# Mutating a minibinder against a Knr4/Smi1-like domain-containing protein

Target, a Knr4/Smi1-like domain-containing protein: MTDMFLEKFRALVPKYLEDEWQEEDGLTPDELDDALADHSFTIPLVLREFYLAIGGCEDLMEAYHYFWDPEELEVDDEGFLMFLEDEDEQFTWGFRTADLSIPDPIVWRRNNARGQWKSEEGTFSEFVFDMFEWAFNDED

Starting binder: SKVKIIYRGKNLLIFIMGEEDGIYKLKVVVRVDPNSEEEIREAEEELKEELKDFEILSAKVVKAKITPKGILKIRIRIFARRKQ

Structure prediction before any mutation:
Amino acid sequence: MTDMFLEKFRALVPKYLEDEWQEEDGLTPDELDDALADHSFTIPLVLREFYLAIGGCEDLMEAYHYFWDPEELEVDDEGFLMFLEDEDEQFTWGFRTADLSIPDPIVWRRNNARGQWKSEEGTFSEFVFDMFEWAFNDED
Amino acid sequence: SKVKIIYRGKNLLIFIMGEEDGIYKLKVVVRVDPNSEEEIREAEEELKEELKDFEILSAKVVKAKITPKGILKIRIRIFARRKQ
Repeated sequence: MTDMFLEKFRALVPKYLEDEWQEEDGLTPDELDDALADHSFTIPLVLREFYLAIGGCEDLMEAYHYFWDPEELEVDDEGFLMFLEDEDEQFTWGFRTADLSIPDPIVWRRNNARGQWKSEEGTFSEFVFDMFEWAFNDED
Repeated sequence: SKVKIIYRGKNLLIFIMGEEDGIYKLKVVVRVDPNSEEEIREAEEELKEELKDFEILSAKVVKAKITPKGILKIRIRIFARRKQ
């Protein structure tokens, strides 16, 4: 199966870092499977492809908000798989566990002080591309 | 832009996260083998060299962790202004 997301995520490297994509920018399938081995959940296809594409690229994974490494993924007490946090730990982003079988699920955001999750009204892929464009836009 | 990369080294990443009234908010990510005094010293020398044109106003370690592969990753928030 040709991956719908993998090549698009890899393209973030030349687009924002002005450098060609390298193998070390992504995680290998073995590295990713090992990192996920002790979790009781399966991650969505889009998040798997995201890690395979740029999960080793700290220049992007930590540039704006902080994507969690695959071994750090965890589900909170309200049933959200958390994967991203902002620099000041005011917000956390995640998927509803009910949605994990969807290939590209809707992203939700928790206001950490309020403890309430609200939909971002976009899928993971849409959210990620919009976020990087917002973060880097006038570098182009 | 909300972020600009100003240095990409093997042990060190430096970003400008913003600037107001001549004061820069910098993000520094250090990656070192914590058991290697040589790598630690190299990262410190890289950081000194890359920030030599800045006057450091404050610095705070925001987060530090050791990855499963044993690498120490340190995220530092720095406020700085350019020297004359």

All structures and binding effects here were computed rather than measured, and may be mistaken.

## K27→R

The K27→R mutant was predicted to perform on a par with the starting design. On the binder's third strand, K27 had hydrogen-bonded to the backbone of target E62, A63 and Y64 and rested against Y66. Arginine added a salt bridge to target E87 but gave up the A63 and Y66 contacts, perhaps an even trade. Lysine stayed.

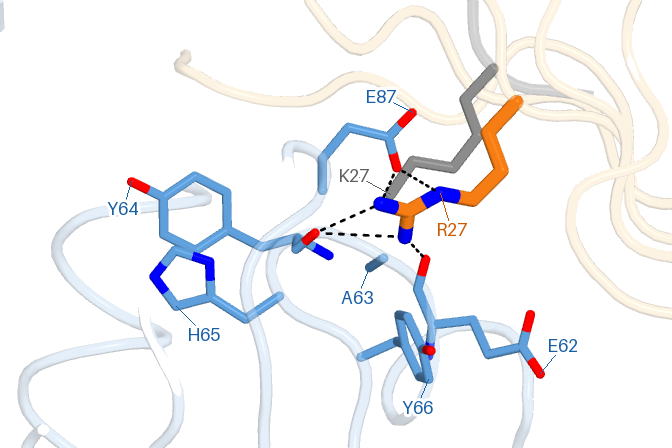
K27→R near target E62, Y64, Y66 and E87, with the old side chain gray, the new one orange and target residues blue. The close-ups each come from a single predicted structure, whose polar contacts are dashed; the discussion ignores those that don't recur across predictions.

## R31→K

R31→K was binding-neutral in the prediction. Both side chains reached from the third strand to lie against E58, on a target helix, and form a salt bridge with it. With charge and contacts preserved, there was little to separate them, and the starting design stood.

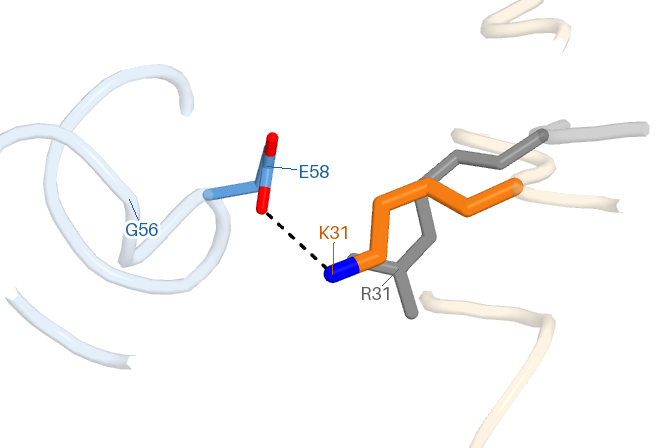
R31→K beside target G56 and E58.

## V29→I

Under V29→I, the modelled interface became stronger. Valine, also on the third strand, had only grazed target E58 and E62, whereas isoleucine packed against E62. Its extra carbon probably reached the nonpolar stem of the glutamate, a reminder that charged residues offer packing surface too. This mutant became the best design so far.

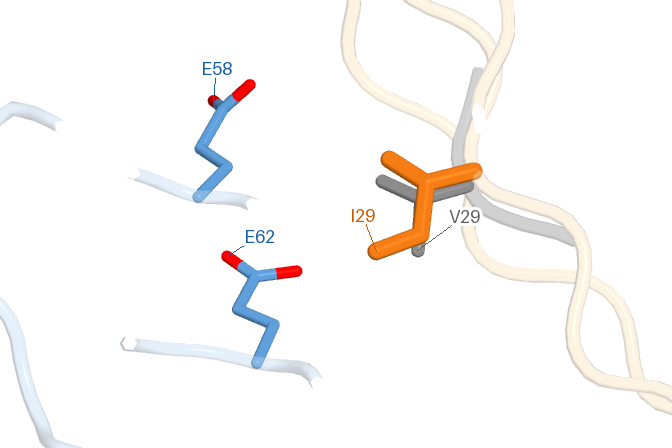
V29→I beside target E58 and E62.

## K2→Y

The K2→Y mutant was predicted to bind less well than the best design so far. Near the binder's N-terminus, K2 had lain against target W134 and A135. Tyrosine contacted target D138 instead, and binder V3 lost its packing on target F136. The ring may have fitted poorly where a flexible chain had settled, and it was not kept.

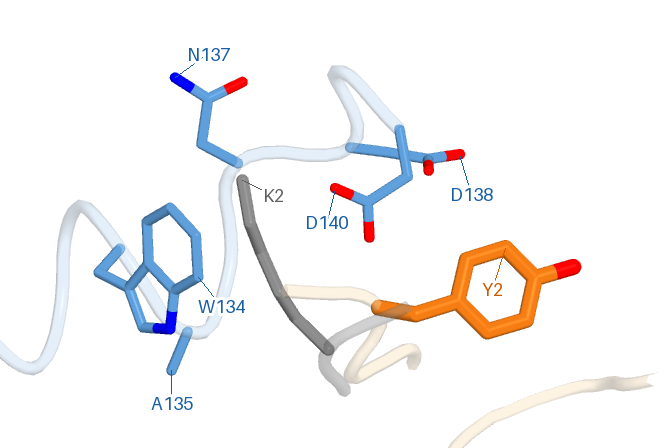
K2→Y with target W134, A135 and D138.

## R31→Q

R31→Q helped predicted binding. Arginine had formed salt bridges with target E58 and D59, while glutamine simply packed on E58. Elsewhere, binder P68 gained contact with target L27 and D69. An uncharged polar group may be cheaper to hold at this interface, though the local contacts alone did not explain the gain. Q31 joined I29 in the best design so far.

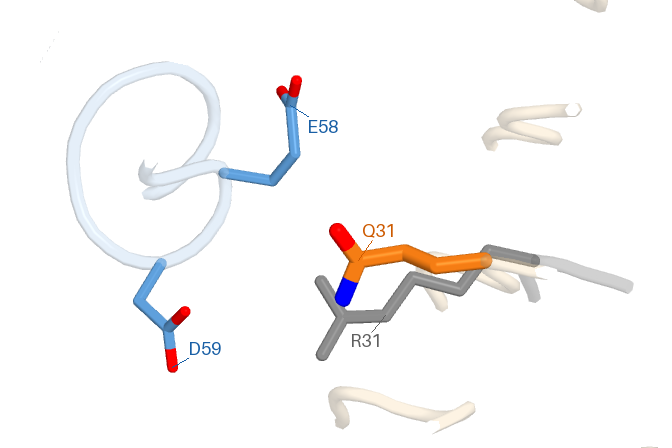
R31→Q beside target E58 and D59.

## K25→L

Under K25→L, the computed interface became much weaker. From the third strand, K25 had paired with E87 and D88 in an acidic target loop. Leucine has no charge to offer those carboxylates and made no lasting contact with the target, which likely accounted for the drop. K25 was retained.

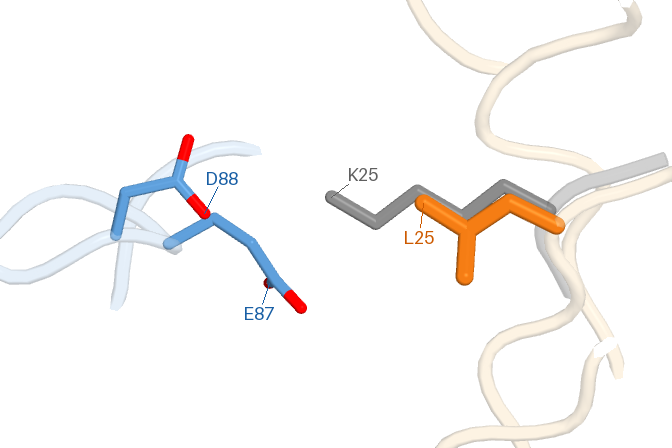
K25→L near target E87 and D88.

## Q31→K

The Q31→K mutant fared worse in the prediction than the best design so far. Lysine kept the packing on target E58 and restored a salt bridge to it, but binder P68 lost the contacts it had gained alongside glutamine. Both basic residues had now trailed Q31, suggesting that an ion pair was not what this position needed. Glutamine stayed.

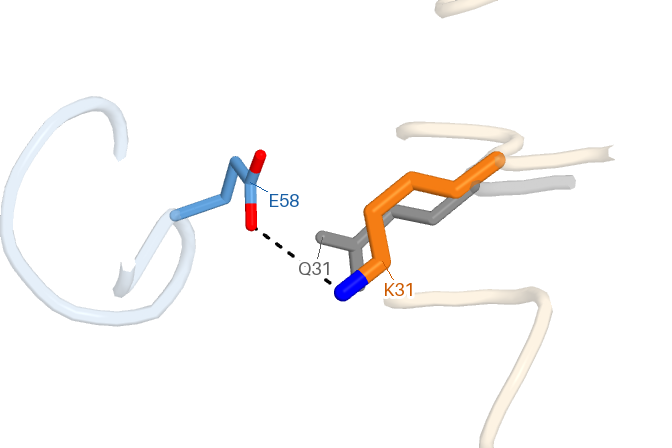
Q31→K beside target E58.

## K2→W

K2→W greatly hindered predicted binding. Lysine had nestled against target Y64, W134 and A135, with a backbone hydrogen bond to A135. Tryptophan only brushed A135, and binder S1 and V3 both lost their packing on target F136. As with tyrosine, a bulky ring seemed to unseat the binder's N-terminus, so K2 remained.

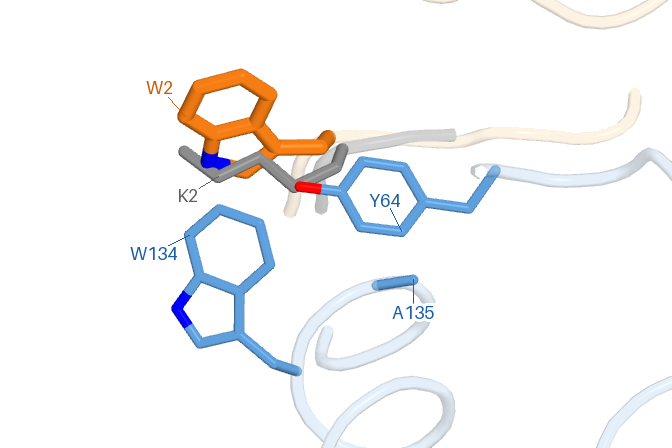
K2→W with target Y64, W134 and A135.

## R77→K

Under R77→K, the modelled interface became neither stronger nor weaker. R77, on the fifth strand, had formed a salt bridge with target E87, and the shorter lysine scarcely reached E87 or D88. That bridge may have mattered little, possibly because binder K25 also served this loop. The mutation was not carried forward.

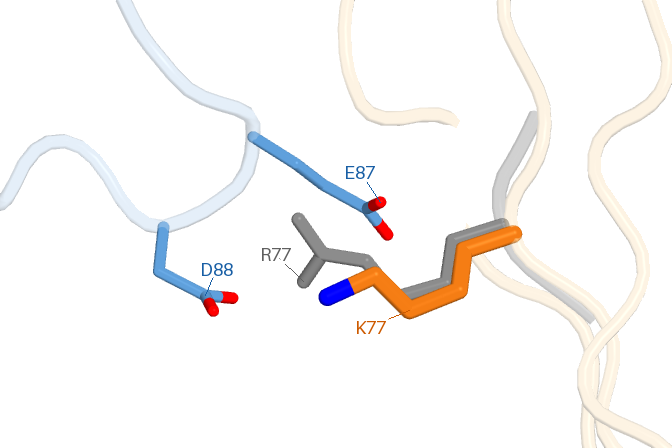
R77→K near target E87 and D88.

## P68→E

The P68→E mutant was expected to bind more weakly than the best design so far. The proline, in a binder loop, had rested on target L27, D69 and P70. Glutamate exchanged those contacts for one with target E71, bringing like charges together. Repulsion and lost packing were both plausible causes, and proline was kept.

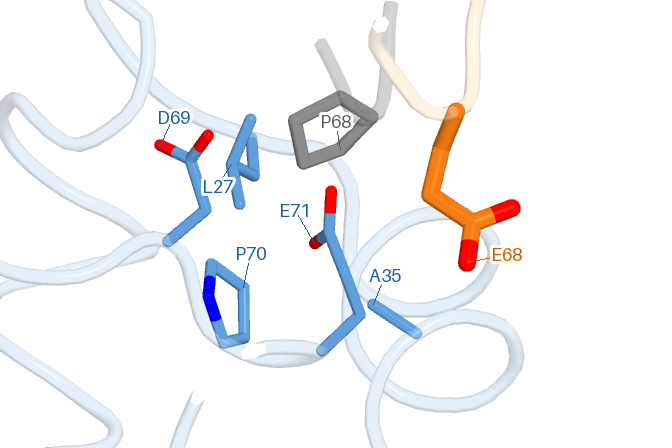
P68→E among target L27, D69, P70 and E71.

## I29→K

I29→K was computed to hinder binding severely. Isoleucine had packed on target E62, but the lysine mutant could not be placed on the target with confidence, so its contacts were unknown. Despite the acids nearby, a long charged chain apparently could not replace a compact nonpolar one. I29 stayed.

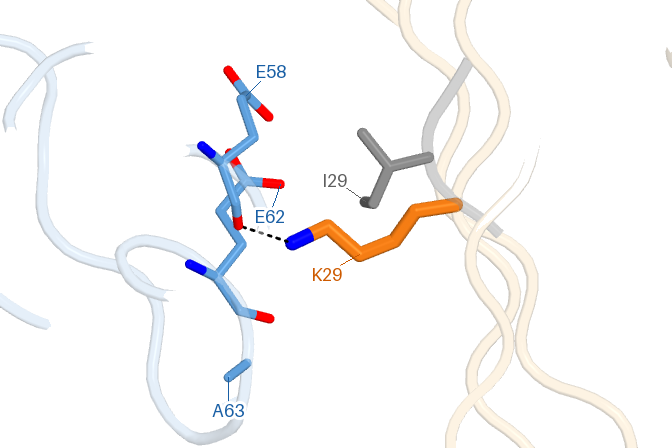
I29→K with target E58, E62 and A63.

## K63→H

Under K63→H, the predicted interface became far weaker. K63, on the fourth strand, had formed a salt bridge with target E72. Histidine, shorter and mostly uncharged at neutral pH, made no steady contact, and nearby binder K65 lost its bridge to target E71. Reach and charge probably both mattered, and lysine was retained.

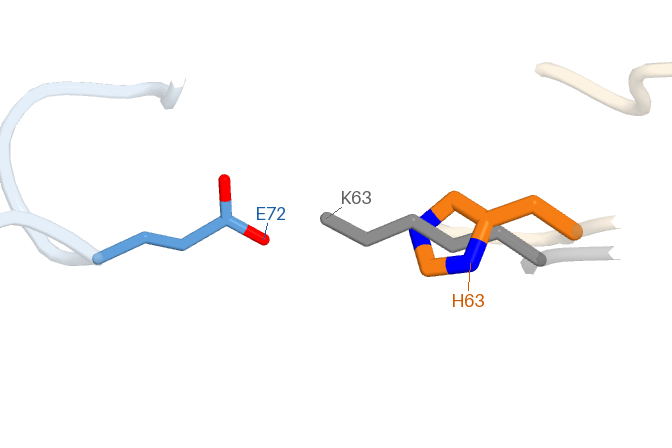
K63→H near target E72.

## R8→K

The R8→K mutant was predicted to perform far worse than the best design so far. From the first strand, R8 had packed on target L17 and bridged both D19 and D59. Lysine engaged only D59. The charge was unchanged, so arginine's length and broad guanidinium group were the likely advantage. R8 stayed.

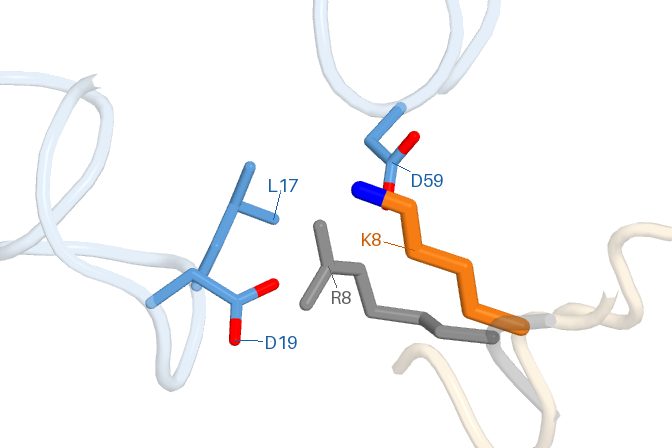
R8→K with target L17, D19 and D59.

## S1→K and L13→F

Together, S1→K and L13→F sharply hindered predicted binding. S1 had packed on target F136 and hydrogen-bonded through its backbone to N137 and D140, whereas lysine merely skimmed A135. On the second strand, phenylalanine kept L13's contact with target D59 but lost that with E58. Neither mutation was tested alone, so the loss could not be assigned to one, and both were dropped.

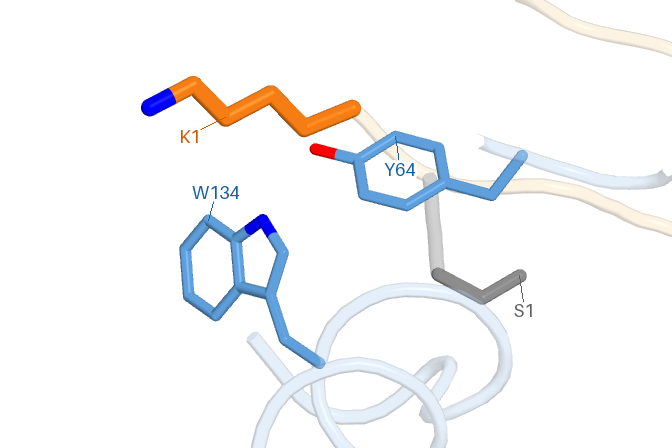
S1→K near target Y64 and W134, with the old binder laid onto the new pose.

## I5→N

Under I5→N, the modelled interface weakened greatly. I5, on the first strand, had packed against the ring of target F136. Asparagine lost that contact and only just reached target D59. A small polar amide was probably a poor partner for this hydrophobic surface, and isoleucine remained.

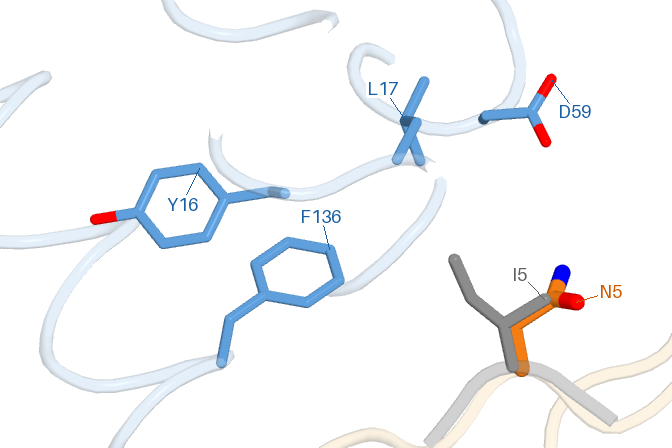
I5→N with target Y16, L17, D59 and F136.

## L13→N

The L13→N mutant roughly matched the best design so far in predicted binding. Leucine had lain against target E58 and D59. Asparagine gave up E58 but packed on D59 and hydrogen-bonded to it, which may have compensated. Unlike position 5, this site faced acids and tolerated an amide. Leucine was left in place.

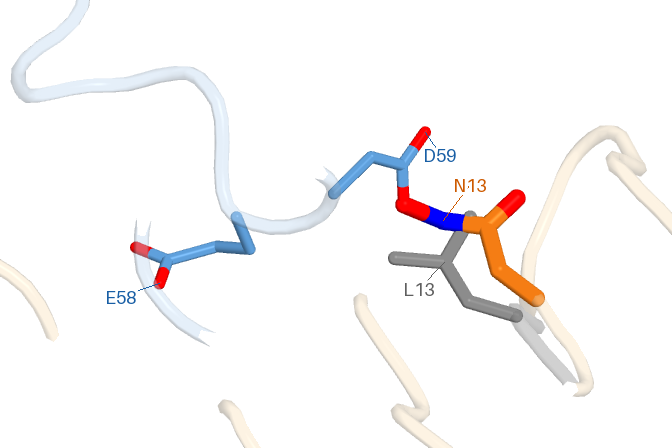
L13→N beside target E58 and D59.

## S1→V

S1→V hindered binding in the model. Valine preserved the packing on target F136 and the backbone hydrogen bond to N137, and it also packed on N137, but the bond to D140 disappeared. Several binder contacts farther away were lost too. The small serine may have suited this chain end better, and it was kept.

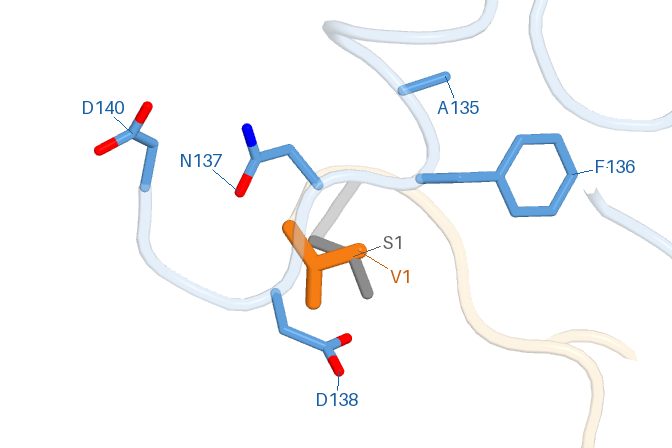
S1→V with target F136, N137 and D140.

## I29→H

Under I29→H, the computed interface became much weaker. Histidine still packed on target E62, as isoleucine had, but binder R8 lost contact with target L17, and binder F15 with target D59. The flat, polar ring may have shifted how the sheet sat on the target. Together with the lysine result, this pointed to an aliphatic preference, and I29 stayed.

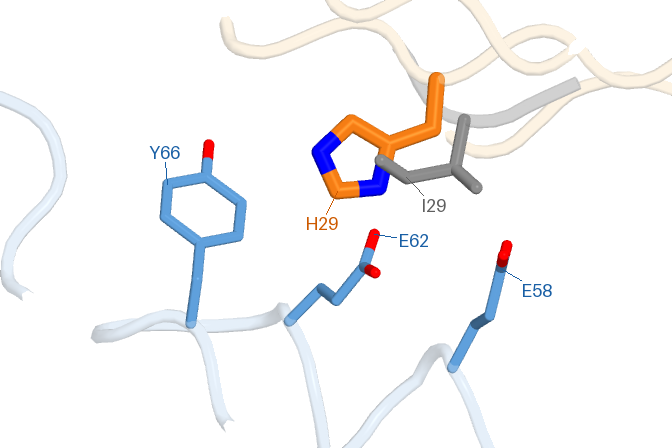
I29→H with target E58, E62 and Y66.

## L13→V and K27→R

The mutant with L13→V and K27→R was predicted to perform far better than the best design so far. Valine kept the packing on target D59 and released E58. Arginine preserved lysine's hydrogen bonds to the backbone of target E62, A63 and Y64 and its packing on Y66, then added a hydrogen bond to Y66 and a salt bridge to E87. Binder Q31 also gained a hydrogen bond to target D59.

K27→R alone had been neutral in the starting design, and L13→V was never tested alone, so neither could take the credit. The smaller valine may have let the sheet settle where arginine could make fuller contact. Both mutations were kept.

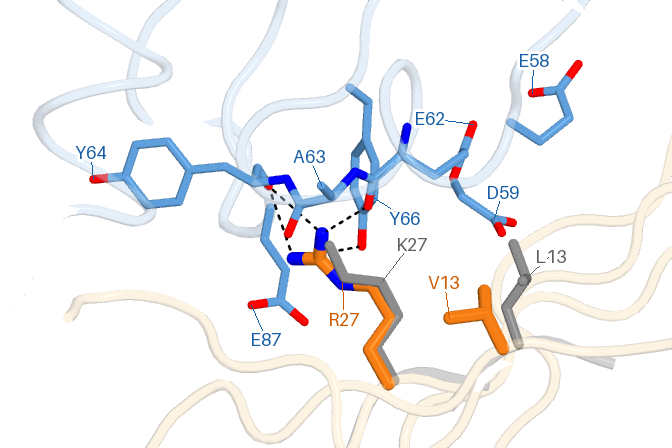
L13→V and K27→R with target E58, D59, E62, A63, Y64, Y66 and E87.

## The final design

The best design overall carried L13→V, K27→R, V29→I and R31→Q. It had a confidently modelled interface and was predicted to bind far better than the starting design.

Final binder: SKVKIIYRGKNLVIFIMGEEDGIYKLRVIVQVDPNSEEEIREAEEELKEELKDFEILSAKVVKAKITPKGILKIRIRIFARRKQ

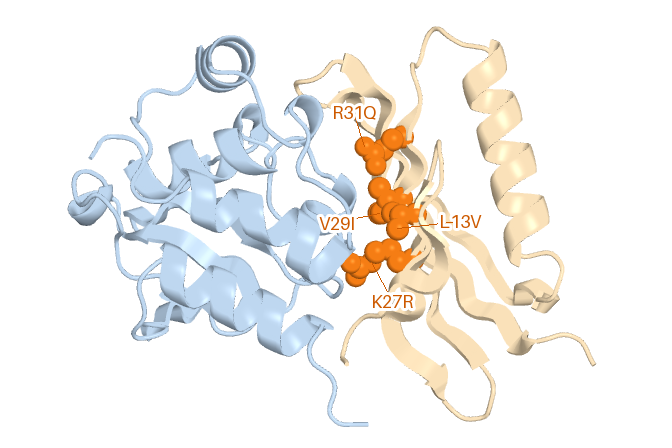
The whole final complex, with the target pale blue, the binder pale orange and side chains that differ from the start as orange spheres.

## What this target wants from a binder

On this largely acidic surface, the predictions favored well-placed positive charges: binder R8 spanning target D19 and D59, K25 facing the target's E87 loop, and K63 reaching target E72. Binder position 77 accepted either arginine or lysine.

Facing the target helix bearing E58, D59 and E62, they favored aliphatic I29 and neutral Q31 over lysine at either site. Binder position 13 tolerated leucine or asparagine, and the best result paired valine there with R27, which engaged the target backbone, Y66 and E87.

Around target W134 to F136, they favored a small S1, a flexible K2 and a hydrophobic I5 on the binder, while its P68 supplied packing near target L27 and P70. The changes to avoid, as modelled, were aromatic rings at binder position 2, polar or charged residues in place of I5 or I29, an acid at 68, lysine in place of R8, and loss of the charge at 25 or 63.